Interviewer: The target is the type I-E CRISPR-associated protein Cse2/CasB from unclassified Syntrophobacteraceae.

Target sequence: MAIRQQFEKLSSGYKAAFRRAASPRDLVEIPGAYRLIPKEENLHAGWQRVLFLLPYITHAENKRLGAALAVKIKEQRLFQVIRSDAPTDLIHLRRICQYASPQADWQMVGEMLFYWGKGQKTRLVEDYLNALRRQSSSTDFTD

Starting binder sequence: NDDDDDLITLAAIAAFIYYMYWRRKRAERGEPVGRLSSAEFREMQRLVLQGLSPEEAYEAVLRARRQ

Co-folded model of the target and the binder:
Amino acid sequence: MAIRQQFEKLSSGYKAAFRRAASPRDLVEIPGAYRLIPKEENLHAGWQRVLFLLPYITHAENKRLGAALAVKIKEQRLFQVIRSDAPTDLIHLRRICQYASPQADWQMVGEMLFYWGKGQKTRLVEDYLNALRRQSSSTDFTD
Amino acid sequence: NDDDDDLITLAAIAAFIYYMYWRRKRAERGEPVGRLSSAEFREMQRLVLQGLSPEEAYEAVLRARRQ
């Protein structure tokens, strides 16, 4: 497998190519996306979602995405994700991650995106709100 | 600078995608494994950048964990 050589060909423009995808499905039109998945796999919706958003996450072990977003993202922006249907929900989330560059666990985020649905959105908002609550309790009177 | 960061990012993405794929395949065979630590994932990424296939890199990391 010449995956290493494929990386060298992709590196000098992959960000621009992947940004041209307006939705996860648009990745099927990008040749570089197919080079990142196993040859035995189709670029189905799960991989589309992972490739669409994971590049904008900075890996931090055991940190959940919702908690990472609470550092910088206001609640209104996150609830745009929750209120939207596919694919608009992930379009909003990608914009948020492009802005915030959240530090979150790639394994947790990748699994969340691969199996993306109502349950994953619920967990995202719960983790976000729990993290906000912890921030508020620690700001003024924690000594 | 940017080219080095792009190559590193692509290697991490490829390593992660193959990790998810092969972890699922192991579970199907009754051999489930847990998540990789940050150190294990960085090692997998490093091996991919050195020229191993993502499959070979994942197996090497698992062997190092405990045989």
């Amino acid at each position: 497998m010449a995956i290493r050589q494929q990386f060298e060909k992709l590196s000098s423009g992959y960000k621009a190519a992947f940004r041209r995808a307006a939705s996860p499905r648009d990745l099927v039109e990008i040749p570089g996306a197919y080079r990142l998945i196993p040859k035995e796999e189709n670029l189905h919706a799960g991989w589309q979602r992972v490739l669409f958003l994971l590049p904008y996450i900075t890996h931090a072990e055991n940190k959940r995405l919702g908690a990472a977003l609470a550092v910088k993202i206001k609640e209104q922006r996150l609830f745009q994700v929750i209120r939207s249907d596919a694919p608009t929900d992930l379009i909003h989330l990608r914009r948020i991650c492009q802005y915030a560059s959240p530090q979150a666990d790639w394994q947790m985020v990748g699994e969340m995106l691969f199996y993306w649905g109502k349950g994953q959105k619920t967990r995202l908002v719960e983790d976000y709100l729990n993290a906000l609550r912890r921030q508020s309790s620690s700001t003024d009177f924690t000594d | 600078n940017d080219d080095d960061d792009d190559l590193i990012t692509l290697a991490a993405i490829a390593a992660f995608i193959y990790y998810m794929y092969w972890r699922r395949k192991r579970a199907e065979r009754g051999e489930p494994v847990g998540r990789l630590s940050s150190a294990e994932f960085r090692e997998m990424q490093r091996l991919v950048l050195q020229g191993l296939s993502p499959e070979e890199a994942y197996e090497a990391v698992l062997r190092a964990r405990r045989q």

Designer: All structures and binding effects here are computed, not measured, and may be mistaken.

Interviewer: The first candidate changes the binder with Asn1Asp + Thr9Pro + Leu10Ile. How does it fare?

Designer: Predicted affinity is about unchanged, so the start remains the running best. Position 1 stays clear of the target, and Pro9, in the first helix, only grazes target Tyr14, which threonine rested against. Ile10 trades target Leu36 for Phe7, keeping a hydrophobic contact.

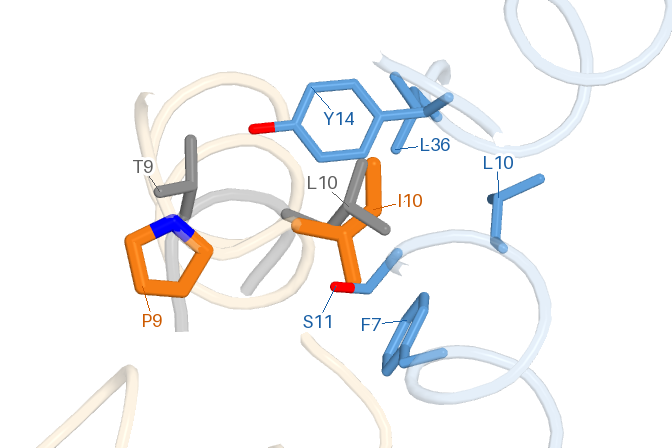
Leu10Ile and Thr9Pro near target Phe7, Tyr14 and Leu36, with old side chains gray, new ones orange and target residues blue. The close-ups each come from a single predicted structure, whose polar contacts are dashed; the description keeps to bonds found in a majority of the models.

Interviewer: What about Ile13Val + Tyr18Phe + Leu52Met?

Designer: The calculation has no real preference. Val13 keeps isoleucine's contacts with target Pro55 and Trp106. Phe18 still lies against target Ile37 and Pro38 but cannot hydrogen-bond to the Ile37 backbone, suggesting that bond is dispensable. Loop position 52 remains peripheral.

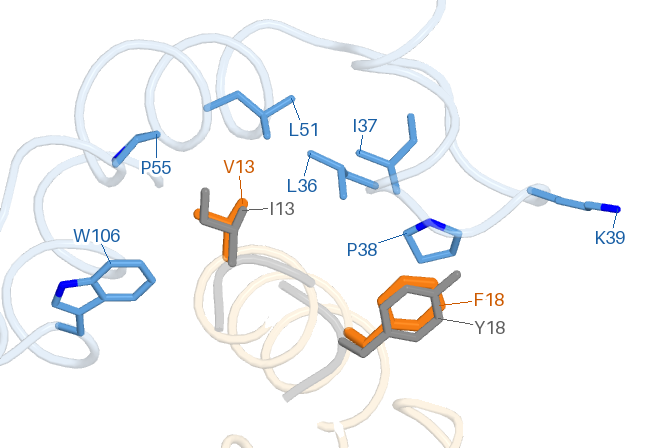
Tyr18Phe and Ile13Val with target Ile37, Pro38, Pro55 and Trp106.

Interviewer: And Thr9Tyr + Leu36His?

Designer: That candidate is less likely to bind, by the model. Tyr9 leaves target Tyr14 for Pro55, hydrogen-bonding to its backbone. In the binder's loop, His36 preserves the backbone hydrogen bond to target Gln107. These contacts don't explain the decline.

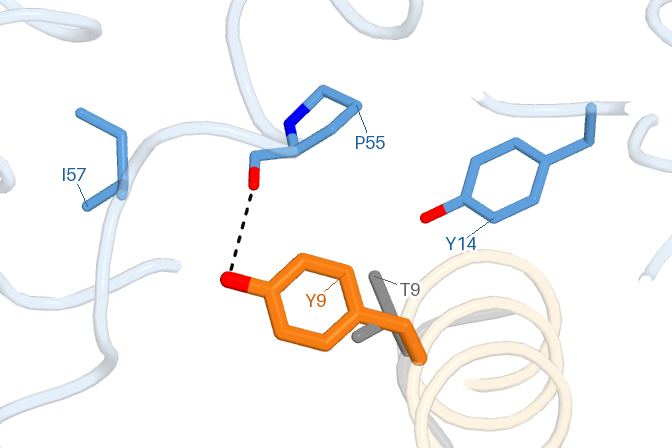
Thr9Tyr with target Tyr14, Pro55 and Ile57.

Interviewer: Next is Leu10Lys + Leu36Glu + Gln50Arg.

Designer: It is disfavored by the calculation, which cannot place the binder reliably. Binder Leu10 sat among target Leu10, Tyr14 and Leu36, where a charge would plausibly be costly. But the loop and second helix change too, so the cause is uncertain.

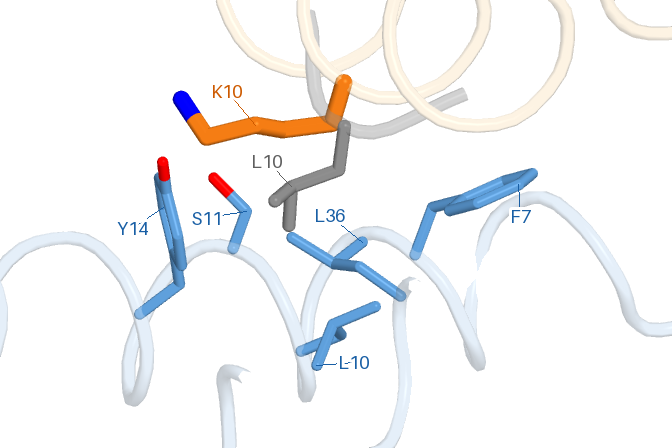
Leu10Lys with target Leu10, Tyr14 and Leu36.

Interviewer: How does Leu10Ile + Phe41Ile compare?

Designer: Predicted affinity holds roughly level. Ile10 again reaches target Phe7. In the second helix, position 41 gives up its ring's contact with target Trp106 and meets Gln107 instead, at no evident net cost.

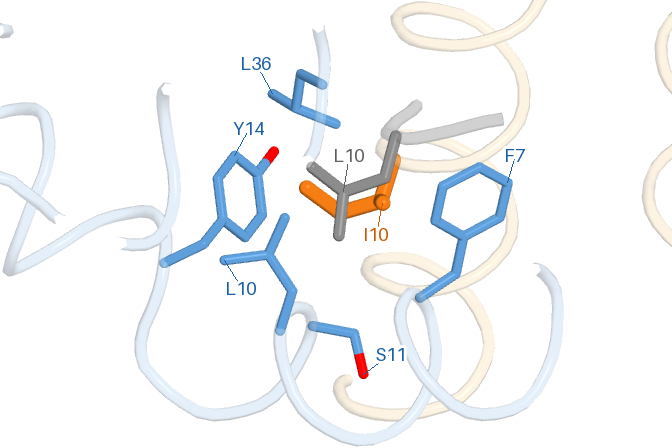
Leu10Ile with target Phe7, Tyr14 and Leu36.

Interviewer: What happens with Asp3Val + Leu10Phe?

Designer: It is about as likely to bind, by the model. Position 3 loses a marginal contact with target Ser11. Phe10 settles among target Phe7, Tyr14, Phe18 and Leu36, while binder Ala11 and Val48 lose Phe7. This patch seems to accept various hydrophobic shapes.

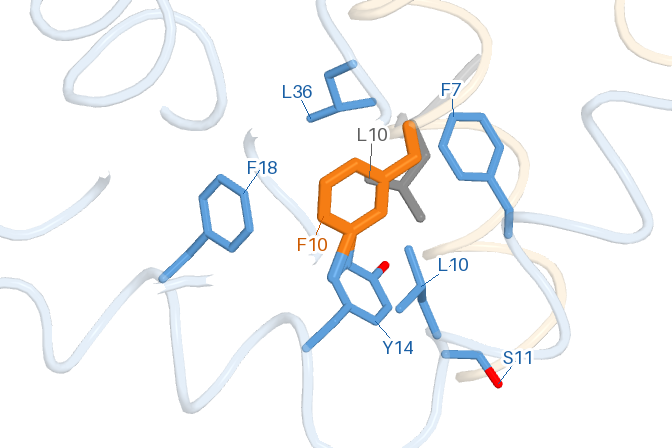
Leu10Phe with target Phe7, Tyr14, Phe18 and Leu36.

Interviewer: And Ala12Gly by itself?

Designer: Predicted affinity increases greatly, making this the running best. Alanine's methyl group pressed against target Trp106, which glycine hardly reaches. Binder Ile13 and Phe16 also leave that ring, while Thr9 meets it, and Phe16 and Tyr19 gain target Glu111. Glycine usually destabilizes helices, but here removing the methyl may let the helix seat better.

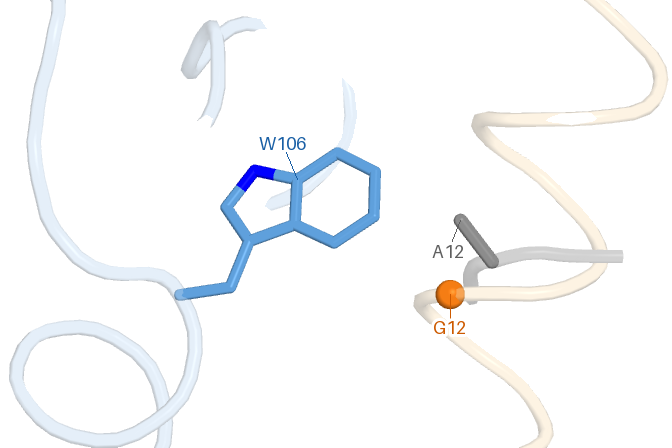
Ala12Gly beside target Trp106.

Interviewer: On that background, what does Ala14Leu + Val48Ile do?

Designer: The pair is favored by the calculation and carried forward. Leu14 keeps target Phe7 and extends to target Leu36, plausibly covering more hydrophobic surface. In the second helix, Ile48 loosens its contact with Phe7 as binder Leu49 gains one. Neither change can be credited separately.

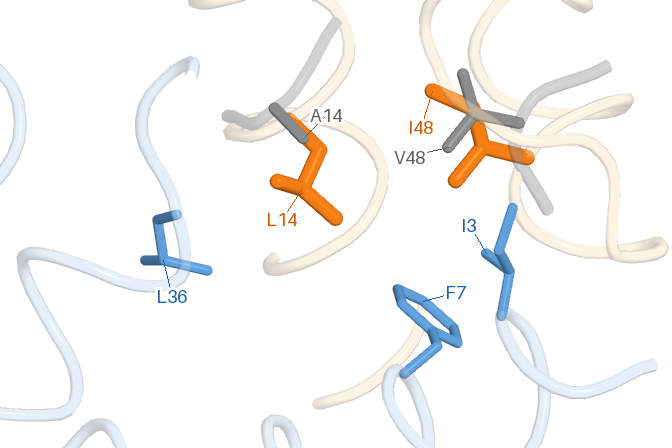
Ala14Leu and Val48Ile with target Ile3, Phe7 and Leu36.

Interviewer: What about Phe41Leu?

Designer: Predicted affinity decreases, so Phe41 stays. Its ring touched target Trp106 and Gln107, whereas leucine retains only Gln107, and binder Tyr19 loses its hydrogen bond to target Glu111. Aromatic contact may help here, although isoleucine was tolerated in an earlier combination.

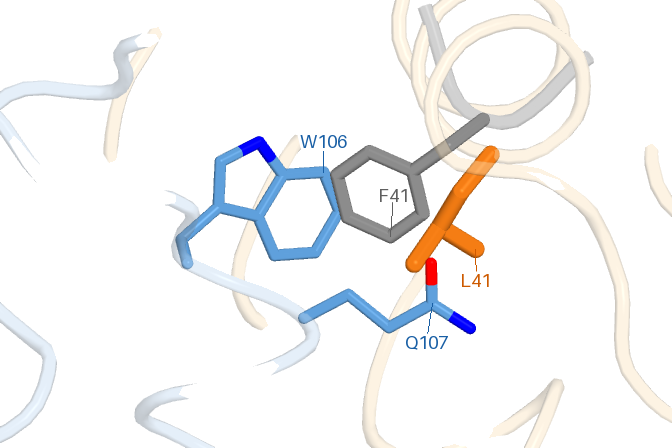
Phe41Leu with target Trp106 and Gln107.

Interviewer: And Ile13Val alone?

Designer: The calculation is essentially indifferent, and the change isn't kept. Valine holds target Pro55 and adds Leu54, so either branched hydrophobic side chain appears to fit.

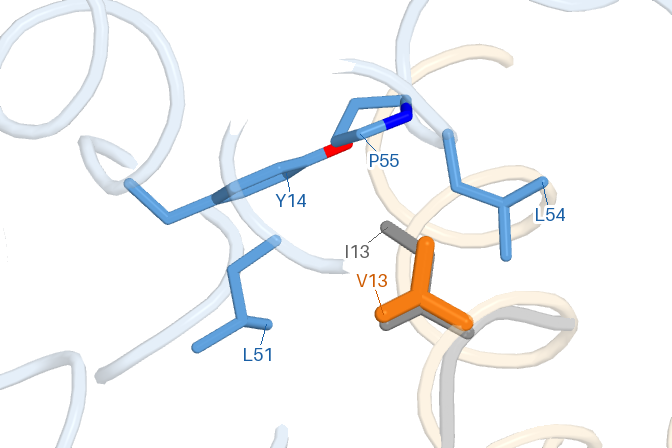
Ile13Val with target Leu54 and Pro55.

Interviewer: How does Met20Leu fare?

Designer: Predicted affinity hardly moves. Methionine, in the first helix, lay against target Trp47, Glu111 and Tyr115, while leucine meets Trp47 and Phe114. Both offer a nonpolar surface to this aromatic cluster.

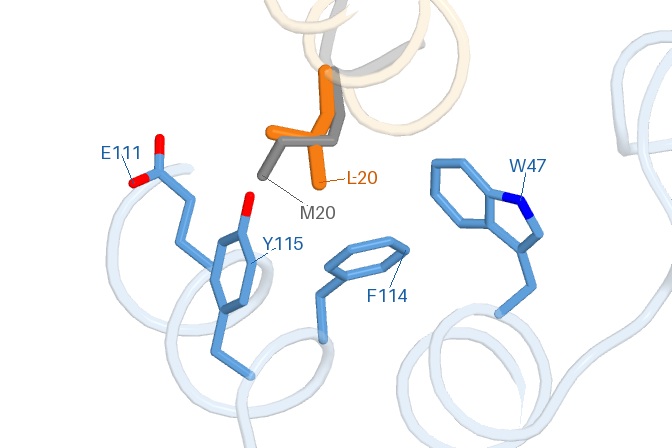
Met20Leu with target Trp47, Glu111, Phe114 and Tyr115.

Interviewer: Next comes Ile13Val + Tyr19Gln + Leu49Arg.

Designer: This is more likely to bind, by the model, and becomes the running best. Val13 again adds target Leu54. Yet Gln19 loses tyrosine's hydrogen bonds to target Gln107 and Glu111, and Arg49 drops leucine's contact with Phe7 and its backbone bond to Arg4. Elsewhere, binder Ile17, Phe41 and Gln45 gain target Leu51, His59 and Trp106, respectively. Valine alone was neutral, so the benefit probably involves the other changes.

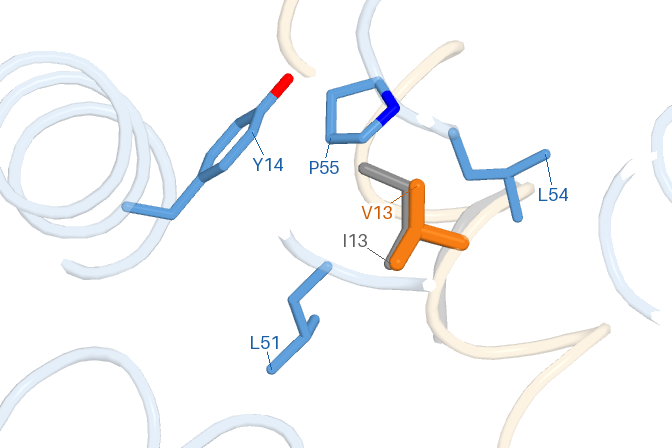
Ile13Val with target Leu51, Leu54 and Pro55.

Interviewer: What does Ala11Arg do?

Designer: It leaves predicted affinity much the same. Alanine only brushed target Phe7, and arginine finds no lasting partner, suggesting this helix position lies outside the interface core.

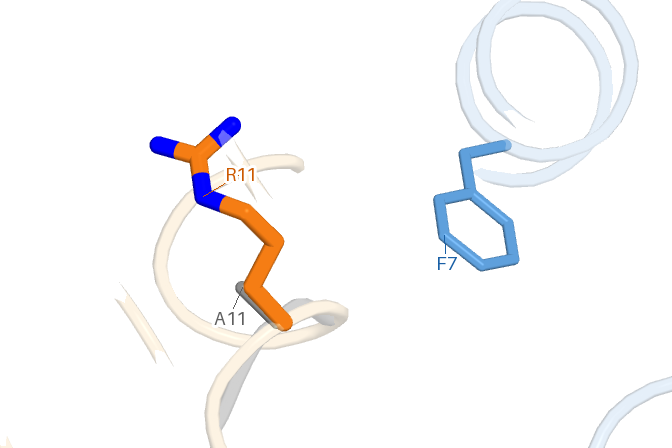
Ala11Arg near target Phe7.

Interviewer: And Thr9Ile + Tyr18Thr?

Designer: The pair is neither favored nor disfavored by the calculation. Ile9 keeps target Pro55 but loses Tyr14. Thr18 gives up all of tyrosine's contacts with target Ile37 and Pro38, so even the ring at position 18 may be expendable.

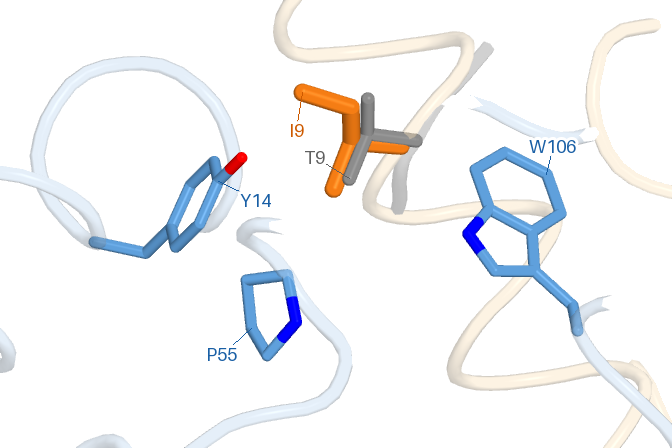
Thr9Ile with target Tyr14, Pro55 and Trp106.

Interviewer: What about Leu36Ala in the binder's loop?

Designer: The binder becomes less likely to bind, by the model. The backbone bond to target Gln107 survives, but binder Val13, Phe41 and Gln45 lose target Leu54, His59 and Trp106, respectively. Leucine may brace the binder's own fold, which would also fit the declines in candidates carrying histidine or glutamate here.

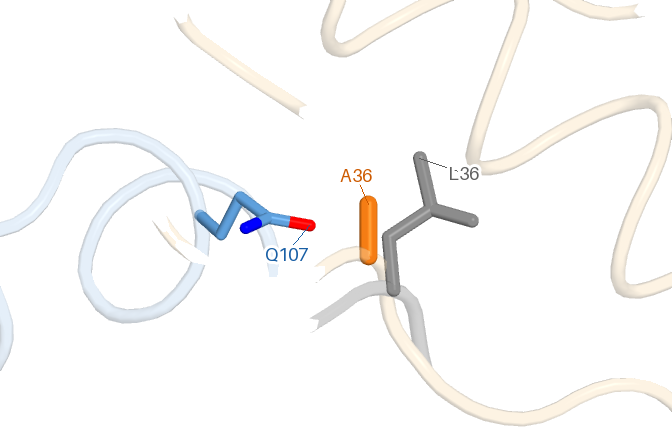
Leu36Ala beside target Gln107.

Interviewer: How does Phe16Tyr + Tyr18Arg compare?

Designer: Predicted affinity decreases sharply. Phe16 nestled among target Val50, Leu54, Gln107, Gly110 and Glu111, and tyrosine keeps only Gln107. Arg18 exchanges its hold on target Ile37 for a salt bridge with Glu40. Since position 18 tolerated other changes, I suspect the new hydroxyl in a largely nonpolar pocket.

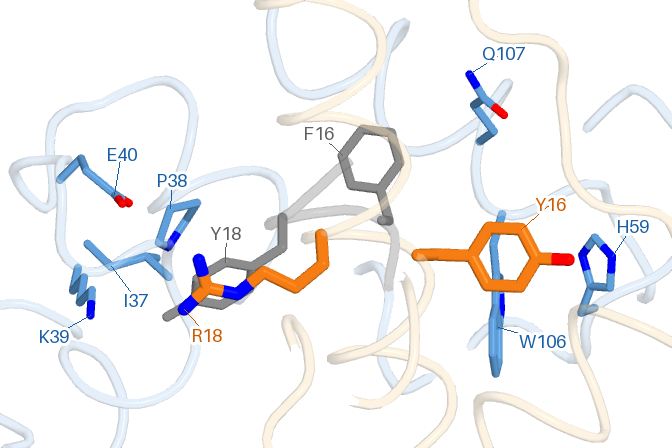
Phe16Tyr and Tyr18Arg with target Ile37, Pro38, Glu40 and Gln107.

Interviewer: And Ile8Gln + Val13Leu + Phe16Tyr?

Designer: It is strongly disfavored by the calculation. Position 8 still just skims target Trp106, and Leu13 reaches Leu51, while binder Ile17 loses Leu51 and Ile37. Tyr16 keeps the pocket contacts this time and hydrogen-bonds to the backbone of target Gly110 and Glu111. Those bonds may not repay burying a hydroxyl, though tyrosine's effect is never isolated.

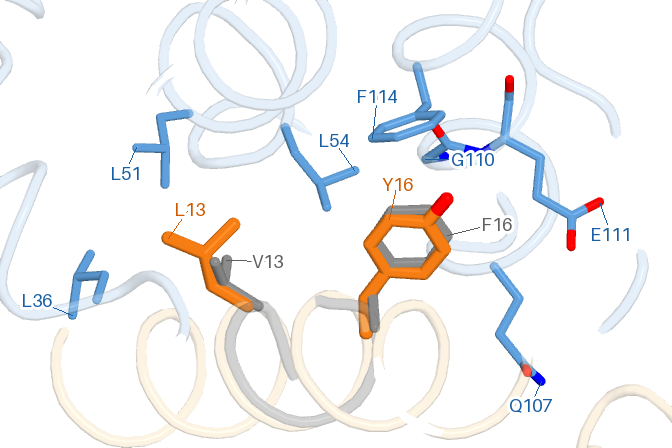
Phe16Tyr and Val13Leu with target Leu51, Leu54, Gly110 and Glu111.

Interviewer: What happens with Tyr21Asp + Arg42Ile?

Designer: That is far less likely to bind, by the model. Asp21 remains beside target Pro38, Glu41 and Trp47, but brings a negative charge close to Glu41. In the second helix, Ile42 touches target His59 and forfeits arginine's salt bridge with Glu61. Both changes plausibly suit these acidic loops poorly.

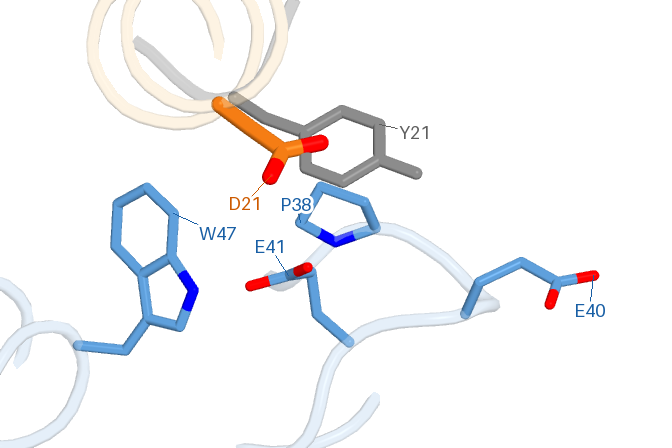
Tyr21Asp with target Pro38, Glu41 and Trp47.

Interviewer: And Leu14Ile + Arg35Ser + Gly51Leu?

Designer: Predicted affinity decreases. Ile14 retains target Phe7 and Leu36, but Ser35 loses arginine's salt bridge with Glu111. Leu51 gains contact with target Arg4 and Phe7 while replacing a flexible loop glycine. The missing charge or a strained loop could be responsible.

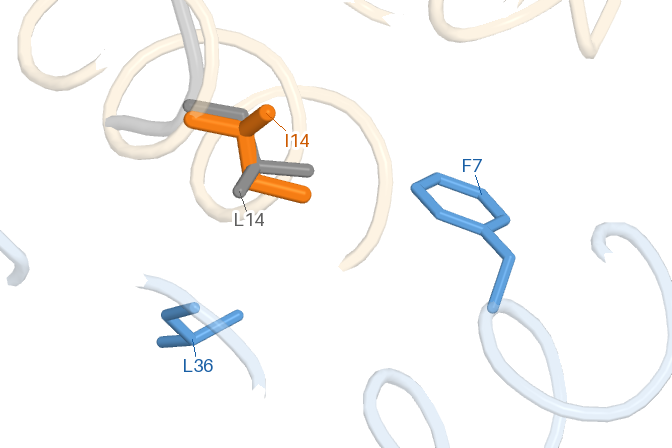
Leu14Ile with target Phe7 and Leu36.

Interviewer: Which design comes out best overall?

Designer: The one carrying Ala12Gly + Ile13Val + Ala14Leu + Tyr19Gln + Val48Ile + Leu49Arg. Its modelled interface is confident, and its predicted affinity is far above the start's.

Final binder sequence: NDDDDDLITLAGVLAFIYQMYWRRKRAERGEPVGRLSSAEFREMQRLIRQGLSPEEAYEAVLRARRQ

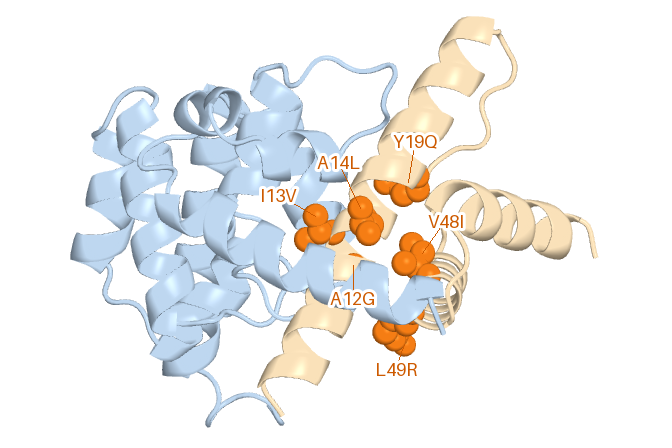
The final complex, target pale blue and binder pale orange, with side chains that differ from the start as orange spheres.

Interviewer: What does this target want from a binder?

Designer: The predictions favor a helix with a hydrophobic face: binder positions 10 and 14 against target Phe7 and Leu36, valine or isoleucine at 13 by Pro55, Phe16 between Val50 and Gly110, and Ile17, Tyr21 and methionine or leucine at 20 around Trp47. Glycine at 12, leaving room by target Trp106, gives the clearest gain.

Beyond that helix, they favor keeping binder Leu36 and Phe41, with Arg35 and Arg42 facing target Glu111 and Glu61. Binder positions 11 and 18 look more forgiving. On the evidence of combined changes, avoid a charge at 10, tyrosine at 16 and an acid at 21. Extra hydrogen bonds do not reliably raise predicted affinity here, and the fit of the hydrophobic face appears to matter more.